Client: The target is a MarR family DNA-binding transcriptional regulator from Streptosporangiales: MDDHASWATGRLLLVAARLVEREWNAVLAERGLTHAGFLALHVLQDGPRTQRELAARTYVEEQTIRPVLDRLERDGHIARERDTADRRRVMVTRTDLGKRTYAEIMEGDPAERIIADRVEDPEALRAELIRLITGIRDR

The starting minibinder is: SEAERDKRALLAAFDAILQEAIEIFVGNGPDADERLEALQKEINALFREWVDKHPDADSEEAADEAVKLLVFIQGLRDEYRRQNS

The two are predicted to dock like this:
């Protein structure tokens, strides 16, 4: 039996957060996505956007998101094409692969299930985490 | 390499900014939104500076971390505004 029962609660929280993050990154990586790549596909779920609009919706500059889009395009998740009305605008759309990859990741609310499938009472855990965060902030 | 060393320094700066962003949010001061915005501007400036210095380096990891952090900080700003509007 692991001796986690002897750890201070704060240490347990730090380790648990690291493990949850690692599991989420593994879910994304199984489908060939980084975290930023997933976020870009998420923003595109409502339809095509210009590269500038995508950068704005992710609160980054275009130069910052360009490497993310380059990888997504190289891996076949998006396509970029010039706007016929304004050739300086680049439209970004999800490919069929990008749509399927995003849908598979979102199936069953996997981010929440990483925690919910591994604890006896996920709602109680959520409530205590909210209480803890609120209590520290009201200090 | 110099590019790799500078990338590690950039990522360490992102970690420090994350910690500062959390402290600003927890502190819940009257100018928290403006301070969080300033951190977002700092992240973009640090990334741009690194890319300008190392234009041939693979920037995918640093970009991924920058986007992740910028979006996280925006979530803190959105929550701050909701609680204080």

Consultant: All the structures and outcomes here are computational predictions about the interface, not measurements.

Client: The first design is Phe47Lys/Asp64Glu/Gln74Phe. In the starting binder, Phe47 rests on target Thr64, Asp64 hydrogen-bonds to target Thr34 and the backbone of His35 and Ala36, and Gln74 lies against target Tyr59. Would you keep it or drop it?

Consultant: Drop it; predicted binding suffers. Lys47 hydrogen-bonds to target Thr64, but Glu64 has no steady partner and Phe74 only grazes target Arg57. The binder shifts, gaining contacts with target Tyr59 while its Phe25 and Asn28 lose target Arg137. Glutamate may be too long for the aspartate's site, though no substitution is isolated.

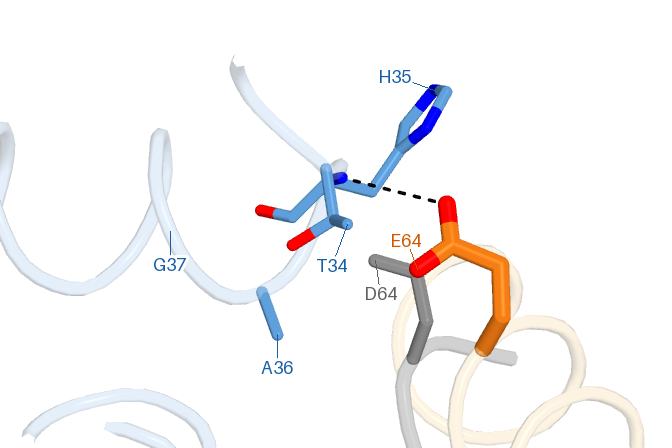
Asp64Glu beside target Thr34, His35 and Ala36, with the old side chain gray, the new one orange and target residues blue. These views use one predicted model apiece and draw its polar contacts as dashes; the text counts only contacts that most of the models share.

Client: Binder Glu60 lies against target Arg71 and forms a salt bridge with target Arg74. Give me a call on Glu60Arg: keep, cut or indifferent?

Consultant: Cut; modelled binding worsens. Arg60 still touches target Arg71, but the salt bridge is gone and its positive charge sits near both target arginines, which probably repel it.

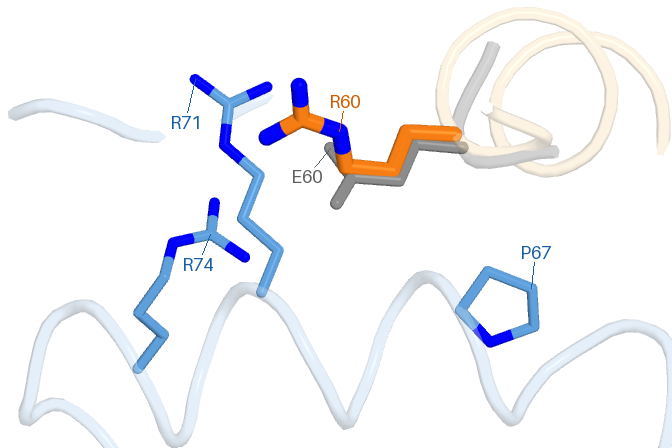
Glu60Arg with target Pro67, Arg71 and Arg74.

Client: Phe47Ser removes the binder ring that rests on target Thr64. Gain, loss or no change?

Consultant: No real change is predicted, so the starting design remains the parent. Ser47 makes no steady contact, and small gains and losses appear elsewhere. The ring seems dispensable here.

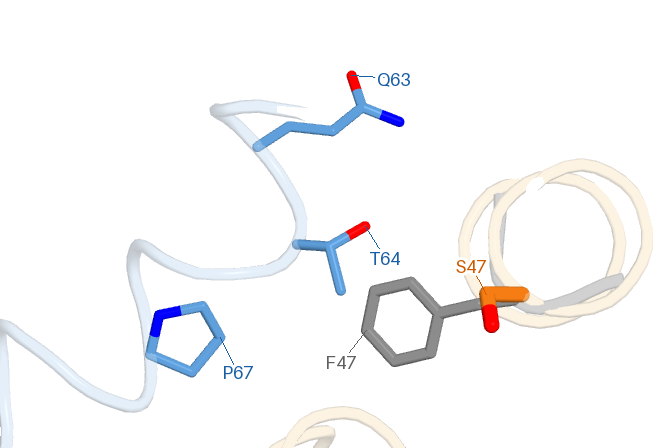
Phe47Ser with target Gln63, Thr64 and Pro67.

Client: Binder Ala63 touches target Pro67, Asp64 holds the target's Thr34 to Ala36 stretch, and Gln83 hydrogen-bonds to target Arg137. Does Ala63Lys/Asp64Glu/Gln83Glu make the association less stable?

Consultant: Yes, it is predicted to be far less stable. The binder cannot be placed reliably, so there are no new contacts to read. Lysine may crowd the alanine's space, and Asp64Glu again appears in a losing design, but the blame cannot be divided.

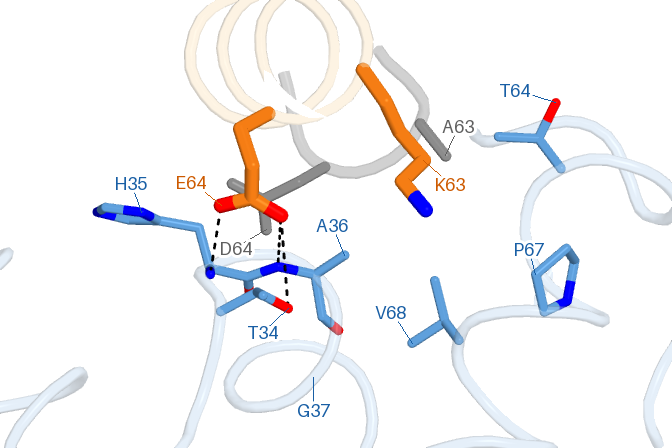
Asp64Glu and Ala63Lys with target Thr34, His35, Ala36, Thr64 and Pro67.

Client: Ala63Ser changes that same binder alanine against target Pro67. Tell me whether it binds better or worse than the parent.

Consultant: Better, by prediction, and it becomes the parent. Ser63 keeps the proline contact and adds a hydrogen bond to the backbone of target Thr64. Binder Phe47 and Val67 gain target Gln63 and Ile65 respectively, while Asp64 loses its bond to target His35. Serine probably succeeds by adding a hydroxyl with very little bulk.

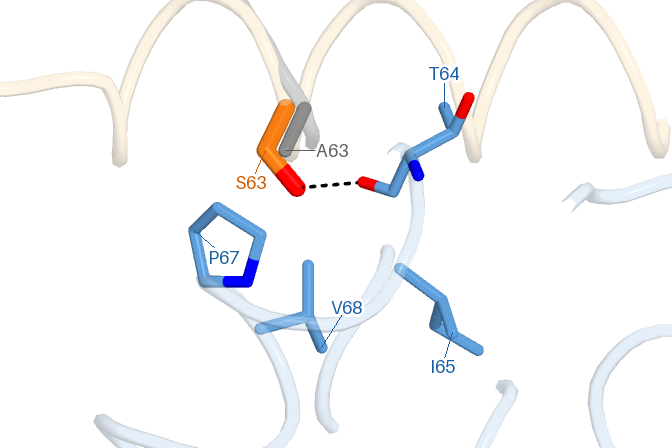
Ala63Ser with target Thr64, Ile65, Pro67 and Val68.

Client: In this parent, Gln40 touches target Tyr59, Phe47 touches target Gln63 and Thr64, and Lys68 pairs with target Glu21 while lying on target His35. Does Gln40Ile/Phe47Asn/Lys68Tyr bind more tightly or more loosely?

Consultant: Far more loosely, in the prediction. Ile40 only brushes target Tyr59, Asn47 hydrogen-bonds to target Thr64 as binder Asn44 loses its own bond there, and Tyr68 keeps target His35 without the salt bridge. These losses may add up, but none clearly explains so large a drop.

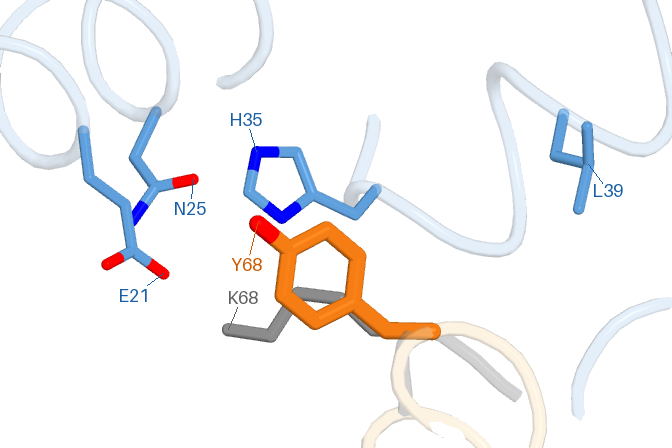
Lys68Tyr with target Glu21, Asn25, His35 and Leu39.

Client: Binder Phe25 lies against target Arg137 and bonds to it through the backbone. Asn44 hydrogen-bonds to target Thr64 and the backbone of Tyr59 and Glu61, and Phe47 covers target Gln63 and Thr64. Would you keep Phe25Trp/Asn44Phe/Phe47His or drop it?

Consultant: Drop it; expected binding suffers badly, and no trustworthy arrangement emerges. Phenylalanine cannot make Asn44's side-chain hydrogen bonds, which is a plausible cause, although the other substitutions may contribute.

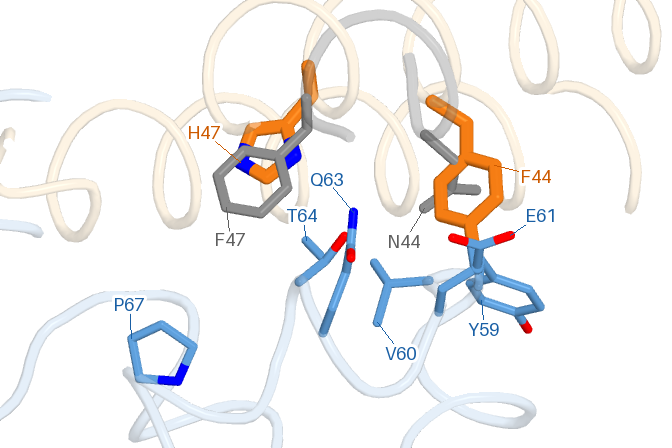
Asn44Phe and Phe47His with target Tyr59, Glu61, Gln63 and Thr64.

Client: Binder Phe25 and Asn28 both hold target Arg137, while Ala66 just grazes target Thr64. What is your call on Phe25Val/Asn28Trp/Ala66Gln: keep, cut or indifferent?

Consultant: Cut; computed binding worsens sharply. The binder's placement is again too uncertain to describe. Disturbing the arginine's partners or crowding binder position 66 could be responsible, but both are guesses.

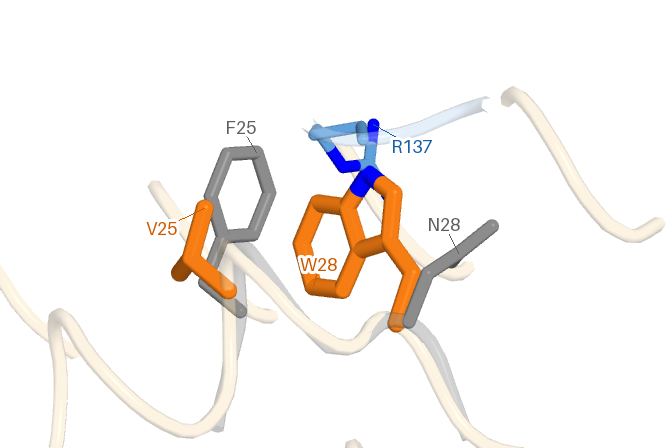
Phe25Val and Asn28Trp near target Arg137, with the variant laid onto the parent's pose.

Client: Binder Val51 skims target Gln63, Glu60 meets target Arg71 and Arg74, and Ser63 engages target Thr64 and Pro67. Gain, loss or no change from Val51Leu/Glu60Arg/Ser63Thr?

Consultant: A predicted loss. Leu51 still hardly reaches the target, Arg60 puts like charge beside target Arg71, and Thr63 makes only glancing contacts, without serine's hydrogen bond. Glu60Arg is already unfavorable alone, so threonine's share is uncertain.

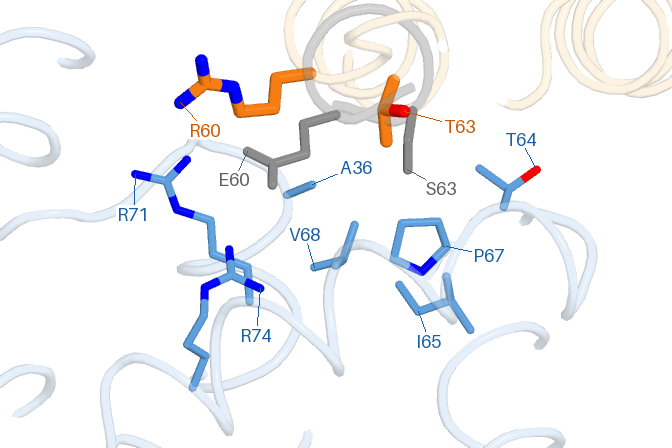
Ser63Thr and Glu60Arg with target Thr64, Pro67, Arg71 and Arg74.

Client: Binder Asn28 hydrogen-bonds to target Arg137 from a loop. Does Asn28Asp make the association less stable?

Consultant: No, modelled stability is about the same, and the parent keeps Asn28. Aspartate turns the contact into a salt bridge. The extra attraction may be offset by the cost of drawing a charged group away from water.

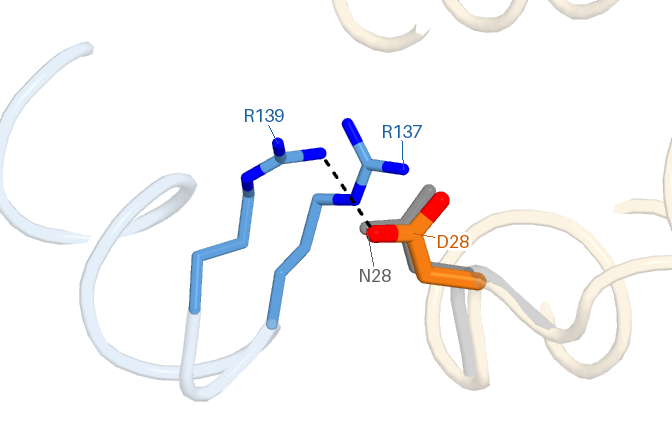
Asn28Asp with target Arg137 and Arg139.

Client: Binder Glu37 and Gln40 both touch target Tyr59, the former with a hydrogen bond, and Lys68 contacts target Glu21 and His35. Tell me whether Glu37Leu/Gln40Asp/Lys68Thr binds better or worse than the parent.

Consultant: Neither; predicted binding looks about equal, so the parent stays. Leu37 has no steady contact, Asp40 scarcely reaches target Tyr59, and Thr68 touches and hydrogen-bonds to target His35. Either the lost contacts matter little or the new bond compensates.

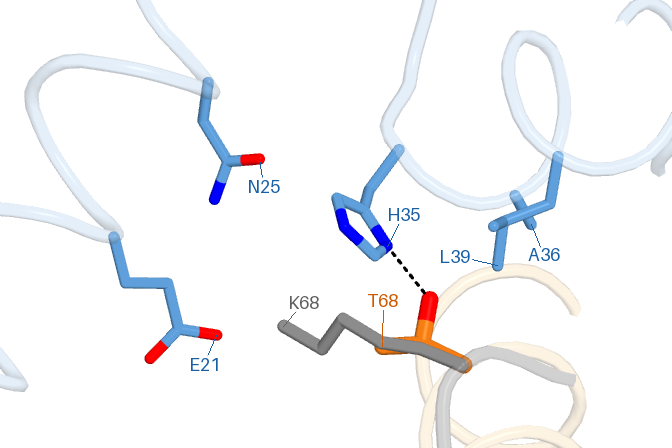
Lys68Thr with target Glu21, His35 and Leu39.

Client: Binder Asn44 bonds to target Tyr59, Glu61 and Thr64, Ser63 bonds to the backbone of that threonine, and Asp78 has no steady partner. Does Asn44His/Ser63Ala/Asp78Glu bind more tightly or more loosely?

Consultant: More loosely, as modelled. His44 keeps the bond to target Thr64 and lies against target Val60 and Glu61, but loses the backbone bonds. Ala63 loses its hydrogen bond too, while Glu78 gains one to target Tyr59. Undoing the helpful serine probably accounts for part of the decline.

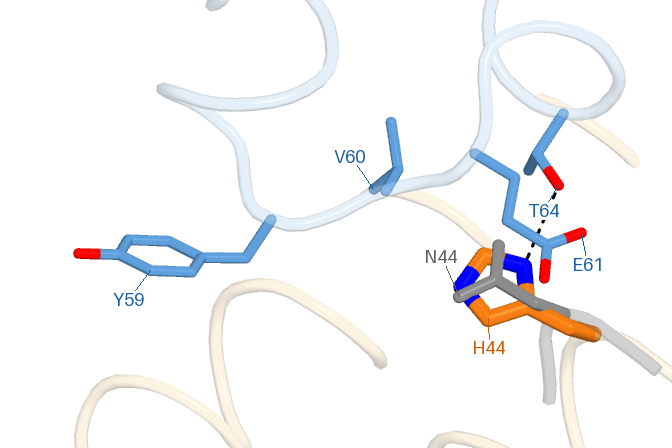
Asn44His with target Tyr59, Val60, Glu61 and Thr64.

Client: Binder Glu37 hydrogen-bonds to target Tyr59, Lys68 contacts target Glu21 and His35, and Gln74 only brushes target Tyr59 in this parent. Would you keep Glu37Tyr/Lys68Leu/Gln74Leu or drop it?

Consultant: Keep it; predicted binding improves, making this the parent. Tyr37 lies against target Tyr59, Leu68 stays on target His35 without the salt bridge, and Leu74 settles against target Thr58 and Tyr59. Nonpolar packing around that tyrosine may be the reason, though this design alone cannot separate the substitutions.

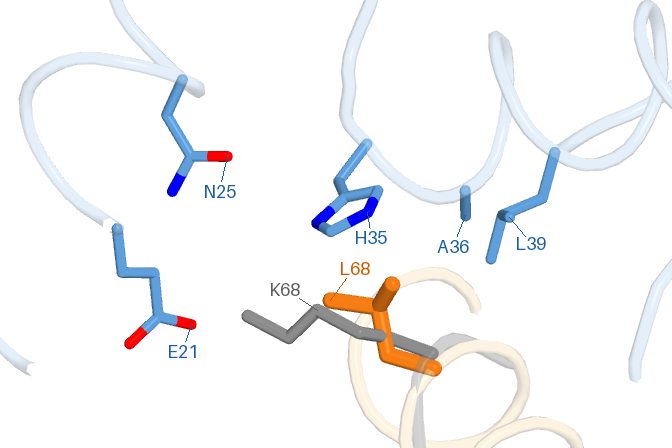
Lys68Leu with target Glu21, His35 and Leu39.

Client: Leu74Gln restores the binder's glutamine where leucine now meets target Thr58 and Tyr59. Keep, cut or indifferent?

Consultant: Cut; computed binding is far worse. Gln74 touches target Tyr59 but loses Thr58, which binder Val71 picks up. This isolates Leu74 as important in the new parent. Its branched hydrocarbon probably suits the threonine's methyl group and the tyrosine ring better than a polar amide does.

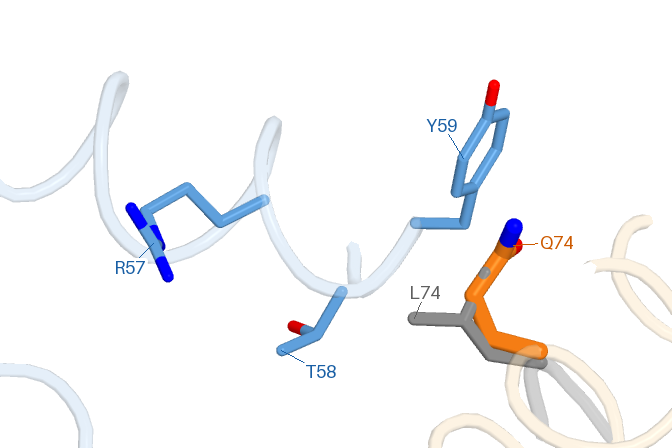
Leu74Gln with target Arg57, Thr58 and Tyr59.

Client: Binder Leu68 rests on target His35. Gain, loss or no change from Leu68Lys?

Consultant: Essentially no change in the prediction, so Leu68 stays. Lysine keeps the histidine contact and restores the salt bridge to target Glu21. That bridge seems to bring little net benefit, and either side chain can lay its carbons against the ring.

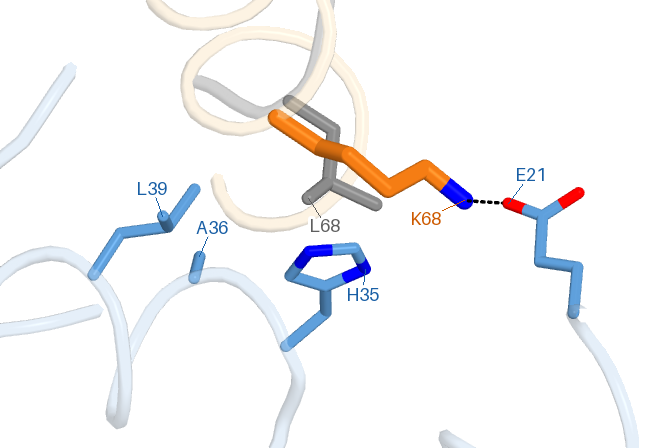
Leu68Lys with target Glu21, His35, Ala36 and Leu39.

Client: Binder Asn28 bonds to target Arg137, Leu68 touches target His35, and Leu74 covers target Thr58 and Tyr59. Does Asn28Asp/Leu68Lys/Leu74Gln make the association less stable?

Consultant: Yes, much less stable by prediction. Asp28 and Lys68 form salt bridges with target Arg137 and Glu21, while Gln74 again loses target Thr58. The first two substitutions are each about neutral alone, so Leu74Gln is the likely cause, and the added charge pairs do not rescue it.

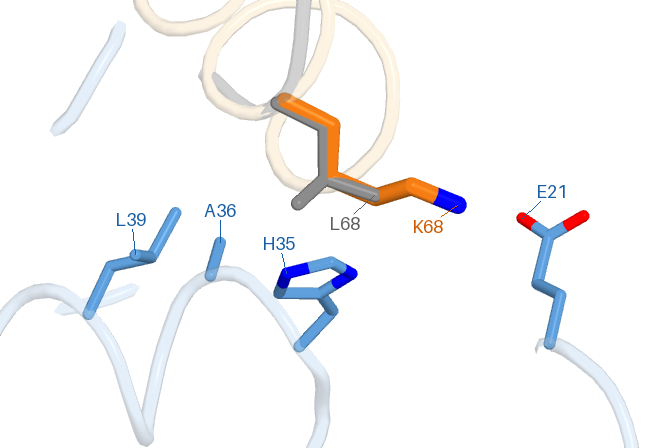
Leu68Lys in this combination, with target Glu21, His35, Ala36 and Leu39.

Client: Which design is best overall?

Consultant: The one carrying Glu37Tyr/Ala63Ser/Lys68Leu/Gln74Leu. It is predicted to bind far better than the start, with a confidently modelled interface: SEAERDKRALLAAFDAILQEAIEIFVGNGPDADERLYALQKEINALFREWVDKHPDADSEEASDEAVLLLVFILGLRDEYRRQNS

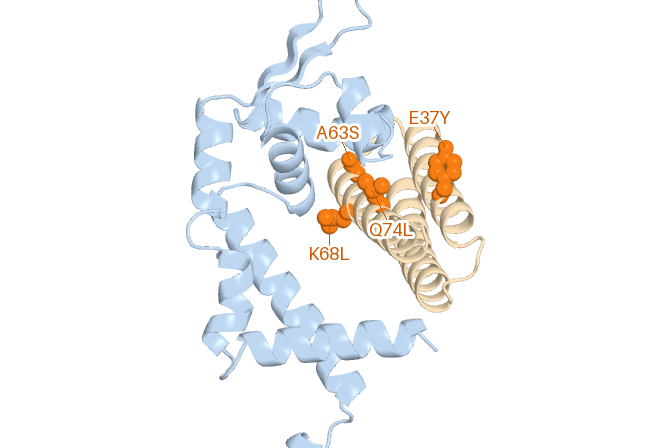
The whole final complex, with the target pale blue, the binder pale orange and side chains that differ from the start as orange spheres.

Client: What does this target want from a binder?

Consultant: The predictions most clearly favor three features of the binder's third helix: leucine at 74 against target Thr58 and Tyr59, a small serine at 63 bonding to the backbone of target Thr64, and glutamate at 60 facing target Arg71 and Arg74. Each is supported by a single substitution.

Less directly, they favor keeping binder Asn44 for its bonds to the target's loop backbone, the short Asp64 beside target Thr34 and Ala36, and Phe25 and Gln83 at target Arg137. Those positions change only in combinations, as does Tyr37, whose own contribution is unresolved. Binder Val67, Leu70 and Val71 supply nonpolar packing but are never varied.

There appears to be freedom at binder position 28 for asparagine or aspartate, at 47 for phenylalanine or serine, and at 68 for leucine or lysine. The predictions disfavor arginine at 60 and glutamine at 74, and more tentatively larger side chains at 44, 63 and 64. Extra salt bridges to target Glu21 and Arg137 are not expected to make up for lost packing at Thr58.